# Side-chain replacements in a minibinder against a bacterial amino-acid acetyltransferase

The chosen site on this bacterial amino-acid acetyltransferase gives a binder little to grip. It comprises a helix rich in alanine and serine, a short nonpolar strand and adjoining loops, so a binder must fit against mostly small side chains and exposed backbone. All structures and outcomes described here are computed predictions, and none comes from an experiment.

Target sequence: MTLTIRAARPGDLVAIQALLSSAGLPLQGVTEHLPHFHVAEQAGALLAVAGLEVYATGGLLRSVAVAEKVKGLGVGSNLVRRVLAQADEDRLPALYLLTTTAADYFPRFGFVRIDRGMLPPELNSSEELRGACPASAIVMRRSSSESVGGS

Starting binder, 92 residues: DEDELEKELLKILKKAKINEEIAKEFLSIFRTFAVIFPEEYVKKLLKKFRDYAKNRPSLSSEEILDVFQALILEIAQSAGLFFHNRFITKDD

In the starting model, binder helix 2 lies across target V14, A15, A18, L19 and the G44–L47 segment, while binder helix 4 meets target V14, Q17 and A18. Each mutant is built on the best design so far and compared with it. All replacements are in the binder.

## S28Y, T32I, I88M and D91L

Together, S28Y, T32I, I88M and D91L are predicted to be harmful. Binder S28 and T32, in helix 2, originally hydrogen-bond to the backbone of target G44 and L46, respectively, while I88 and D91 only graze the target. The mutant has no reliable pose. Losing the two small hydroxyl side chains may be responsible, but their effects are not isolated.

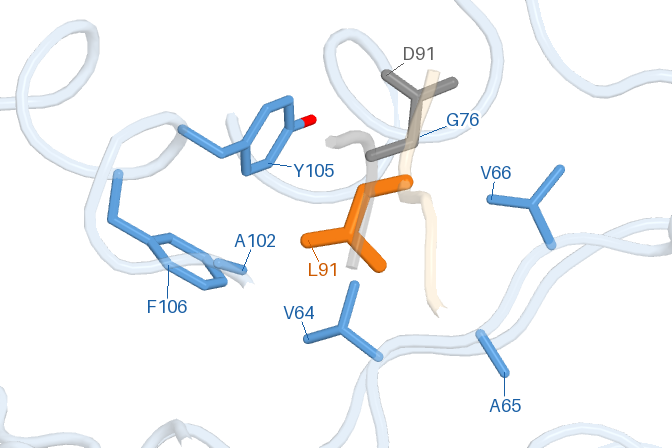
D91L near target V64, A65 and Y105, with the old side chain in gray, the new one in orange and target residues in blue. Only one of the repeated predictions is pictured each time, with dashes for its possible hydrogen bonds; a bond that most other predictions lack is treated as absent in the text.

## F83R

F83R is predicted to be harmless, though it brings no gain. Binder F83, in helix 4, only brushes target S22, and arginine finds no lasting contact, suggesting that little depends on this side chain here. The starting design is retained.

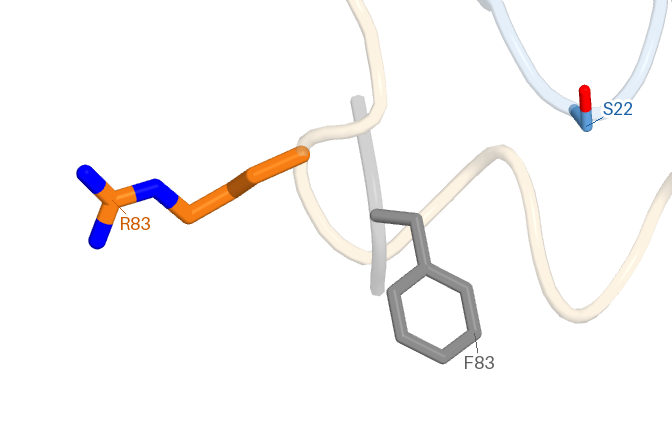
F83R beside target S22.

## A76I

The predicted effect of A76I is neutral. Both side chains rest on target A18 from helix 4, but the pose shifts, and binder F37 and L73 lose contact with target S22 and Q17, respectively. The extra bulk appears to be accommodated without net benefit, and it is not kept.

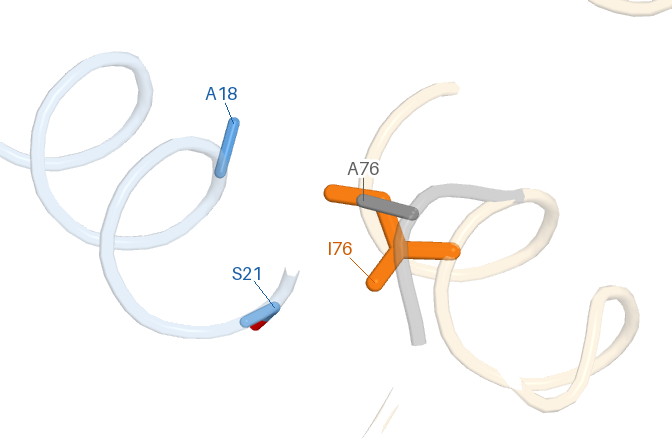
A76I with target A18 and S21.

## I36R, A76G and K90F

The mutant carrying I36R, A76G and K90F is predicted to bind worse, and its placement becomes uncertain. Binder I36 had covered target A18 and L19, a nonpolar patch that probably suits arginine poorly. Glycine also removes the methyl group facing target A18 and may loosen helix 4. Binder K90 was peripheral.

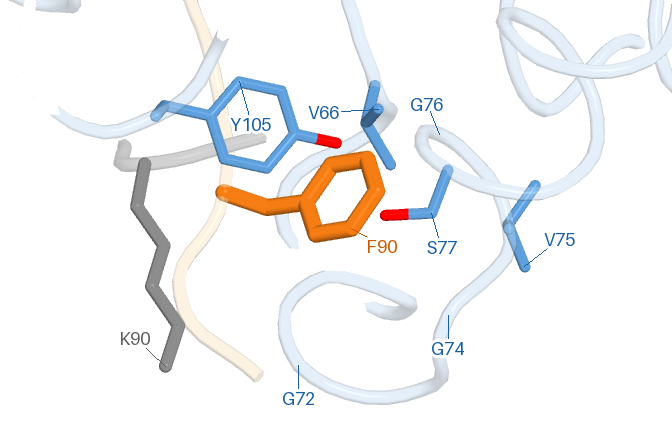
K90F near target V66, V75 and Y105.

## R31W, T32N, F37R and A76P

Combining R31W, T32N, F37R and A76P is expected to reduce affinity. All four original residues touch the target: R31 at G44 and A45, T32 at A15 and L46, F37 at S22, and A76 at A18. No dependable pose remains. Proline within helix 4 is one plausible cause among several.

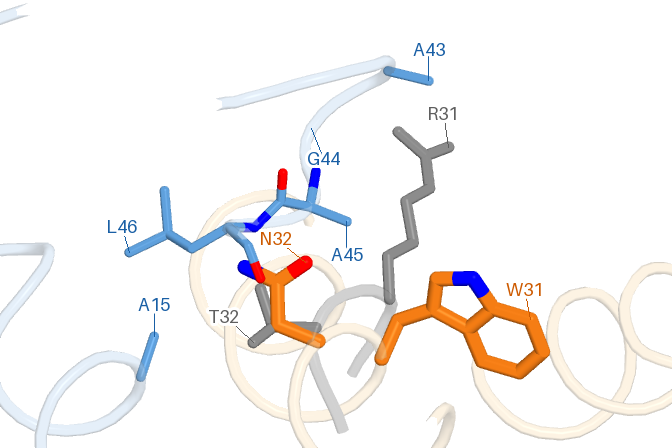
T32N and R31W, overlaid on the earlier pose, with target A15, G44, A45 and L46.

## R31N, F37E, F87L and D92N

For R31N, F37E, F87L and D92N, the predicted effect is negative, and the binder cannot be placed with confidence. Asparagine may be too short to reproduce the contact of binder R31 with target G44 and A45, and glutamate puts a charge where an aromatic ring met target S22. Binder F87 had a backbone hydrogen bond to target K71, whereas D92 had no stable contact.

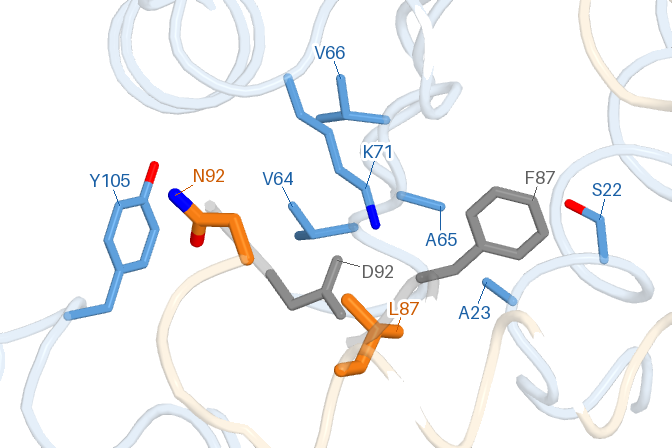
D92N and F87L, overlaid on the earlier pose, near target S22, A23, K71 and Y105.

## Q69L, A76Q, Q77N and I88S

The helix 4 replacements Q69L, A76Q, Q77N and I88S are predicted to be harmful as a set. Binder Q69 and A76 had rested on target V14 and A18, while the other two made only glancing contact. Glutamine may be too polar to face target A18, but without a credible pose the cause stays open.

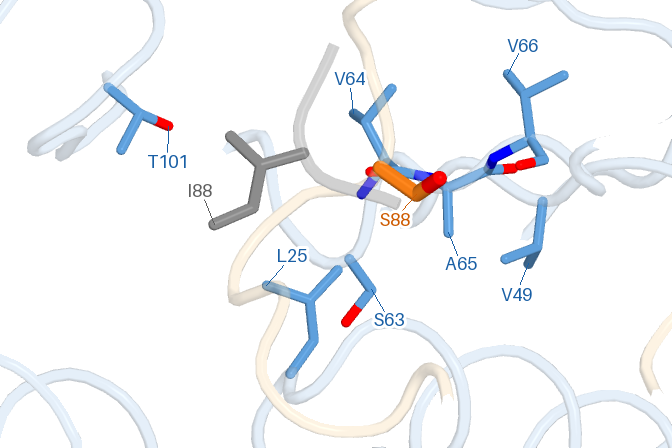
I88S, overlaid on the earlier pose, near target V64, V66 and T101.

## E6D, I36V, A76I and G80K

E6D, I36V, A76I and G80K are jointly expected to enhance affinity, and this mutant becomes the best design so far. Binder V36 touches target A18 and S22, where isoleucine touched A18 and L19. Binder I76 stays on target A18, K80 only skims the surface, and D6 has no steady partner.

As the pose shifts, binder F37 moves from target S22 to A18, binder I72 reaches target V14, and the salt bridge from binder E2 to target K69 is lost. A76I alone was neutral, so the gain presumably needs at least one of the other replacements.

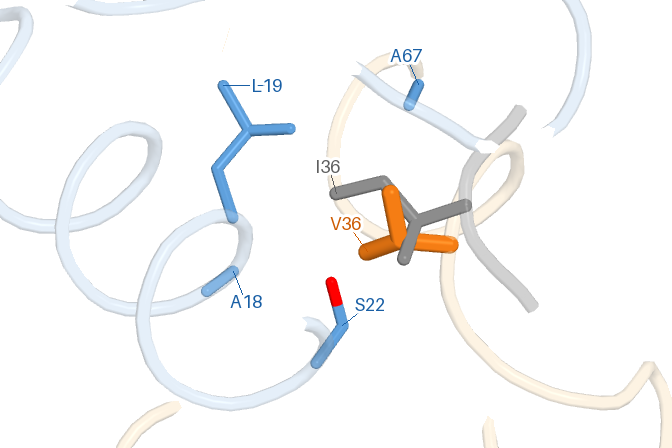
I36V with target A18, L19 and S22.

## L73A

L73A is predicted to be very harmful. Binder L73, in helix 4, lies against target V14 and Q17, and shortening it leaves no trustworthy pose. This single replacement suggests that leucine's nonpolar bulk is needed to fill the space there, and perhaps to support the binder's own fold.

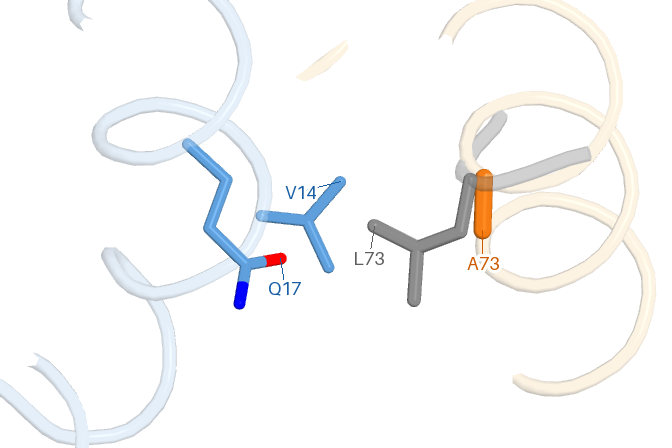
L73A with target V14 and Q17.

## F37N, Q69G and I72R

With F37N, Q69G and I72R, the binder is predicted to bind far worse and has no well-defined position. Binder F37 had covered target A18, and both Q69 and I72 had met target V14. Stripping this cover while placing a charge beside a valine is probably costly, although the three effects cannot be separated.

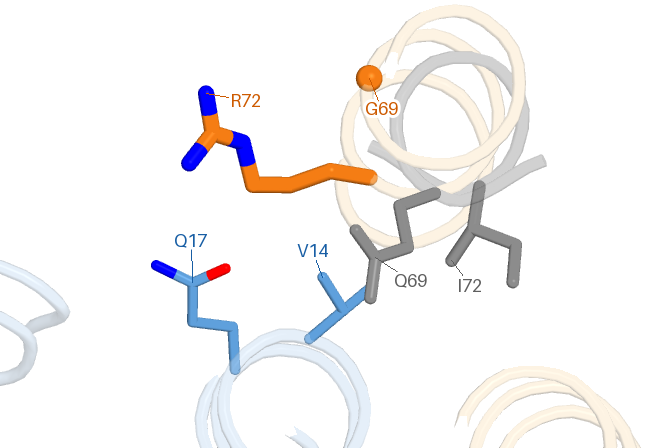
I72R and Q69G with target V14 and Q17.

## S28I, R31Y, T32N and F37I

The predicted effect of S28I, R31Y, T32N and F37I is strongly negative. In the best design so far, binder S28, R31 and T32 hydrogen-bond to the backbone of target G44, A43 and L46, respectively, and F37 sits on target A18. Altering all three hydrogen-bonding residues may explain why no convincing pose survives.

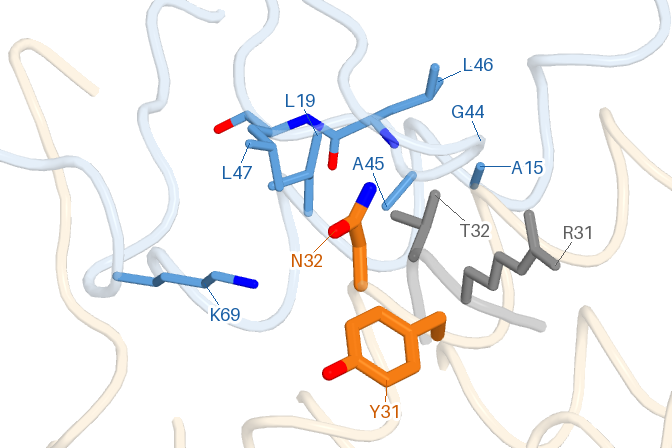
T32N and R31Y, overlaid on the earlier pose, with target A15 and G44–L47.

## I72A

I72A is expected to enhance affinity greatly and is carried forward. Binder I72 pressed on target V14, which alanine hardly reaches. The pose shifts, and binder F33, V36 and I76 gain contacts with target A18, L19 and Q17, respectively. A likely reading is that isoleucine propped the surfaces apart and the smaller residue lets its neighbours settle closer.

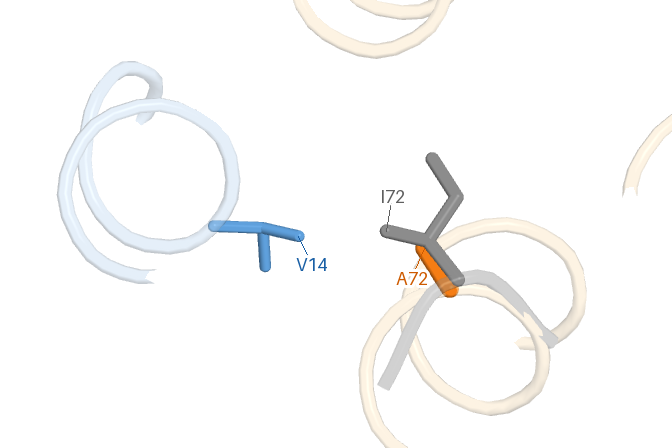
I72A beside target V14.

## Q77E

Q77E is predicted to bind about equally well and is not adopted. Binder Q77, in helix 4, is barely within reach of target L27, and glutamate makes no persistent contact. The new charge probably faces solvent.

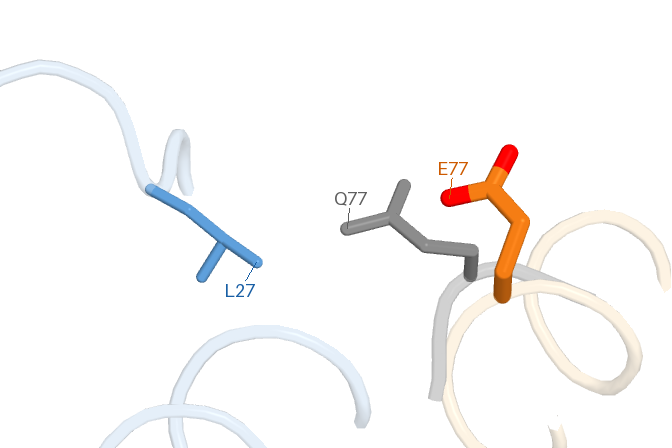
Q77E near target L27.

## S28T, H84E and I88R

S28T, H84E and I88R are predicted to be helpful, and all three enter the best design so far. Binder S28 by now only grazes target A15, G44 and L46, whereas threonine, with its extra methyl group, rests against L46. Binder positions 84 and 88 have no steady target contact before or after, and binder R31 loses its hydrogen bond to the backbone of target A43. The threonine contact is a plausible source of the gain, but indirect effects of the two new charges cannot be excluded.

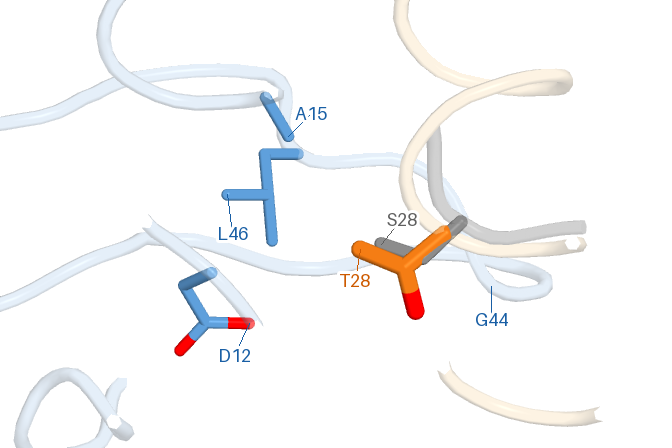
S28T with target D12, A15, G44 and L46.

## I29L

I29L is expected to reduce affinity and is discarded. In helix 2, leucine keeps isoleucine's contact with target V14 and adds A15. The pose shifts, bringing binder T32 onto target L19 but taking binder F33 off target A18. The change in branching may disturb a close fit more than the added contacts repay.

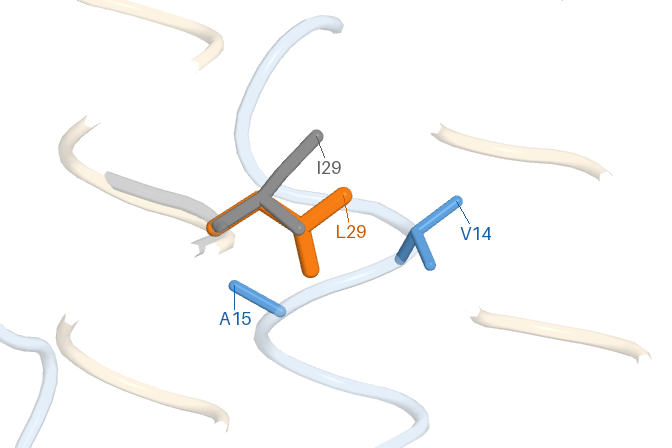
I29L with target V14 and A15.

## F33R

F33R is predicted to bind much worse. The ring of binder F33, in helix 2, lies on target A18, and with arginine the complex can no longer be modelled reliably. A methyl group offers a charged side chain no partner, and the ring may also stabilize the binder's core.

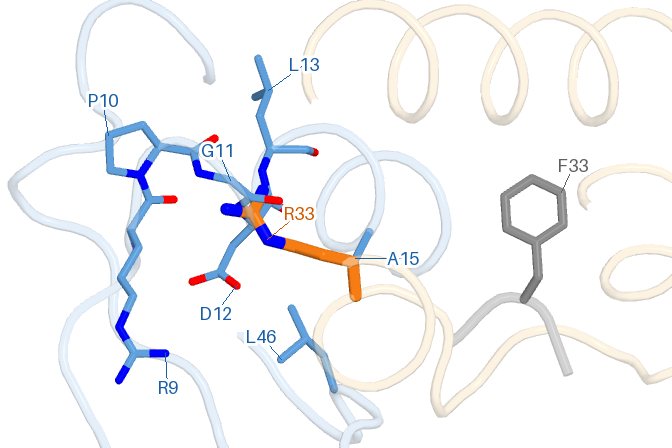
F33R, overlaid on the earlier pose, near target G11, D12, A15 and L46.

## T28Y, R31F, V36R and I76M

T28Y, R31F, V36R and I76M together are predicted to be severely harmful, leaving the pose unresolved. The original residues all touch the target: T28 at L46, R31 at G44 and A45, V36 at A18, L19 and S22, and I76 at Q17 and A18. Crowding and a buried charge are both plausible explanations.

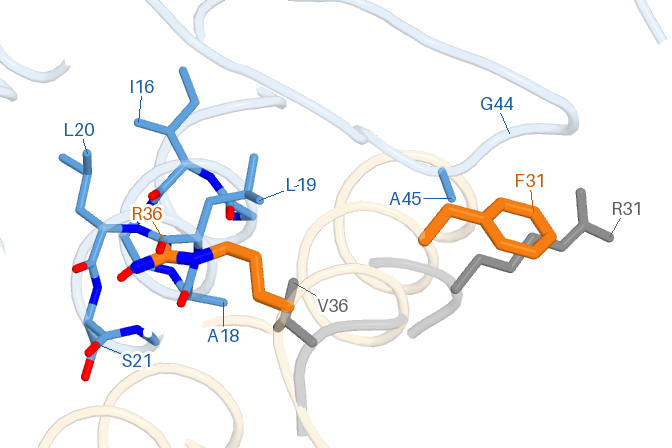
V36R and R31F, overlaid on the earlier pose, with target A18, L19, S22, G44 and A45.

## The final design

The best design overall carries E6D, S28T, I36V, I72A, A76I, G80K, H84E and I88R. It is predicted to bind far better than the starting design, and its interface is modelled with confidence.

Final binder: DEDELDKELLKILKKAKINEEIAKEFLTIFRTFAVVFPEEYVKKLLKKFRDYAKNRPSLSSEEILDVFQALALEIIQSAKLFFENRFRTKDD

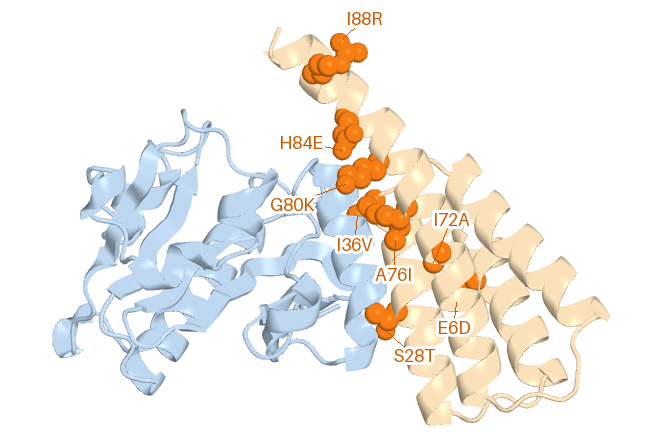
The final complex, with the target in pale blue, the binder in pale orange and side chains that differ from the start as orange spheres.

## What the target asks of a binder

The predictions favor a closely fitted, largely nonpolar surface over the target helix. Binder I29, Q69 and L73 surround target V14, while F33, V36, F37 and I76 cover target A18 and its neighbours. Single replacements give the clearest guidance: isoleucine over leucine at 29, phenylalanine over arginine at 33, leucine over alanine at 73, and alanine over isoleucine at 72.

Along the target's G44–L47 segment, the favored arrangement has binder T28 against L46, R31 over G44 and A45, V35 on L47, and T32 hydrogen-bonded to the L46 backbone. Support for small hydroxyl side chains at 28 and 32, and for arginine at 31, comes from combined replacements and is less certain. Binder position 77 tolerates a charge, as did 83 in the starting design, although F83 meets target S22 in the final model.

The predictions argue against charges facing target V14, A18 and L19, against shortening binder L73, and against bulk at binder position 72.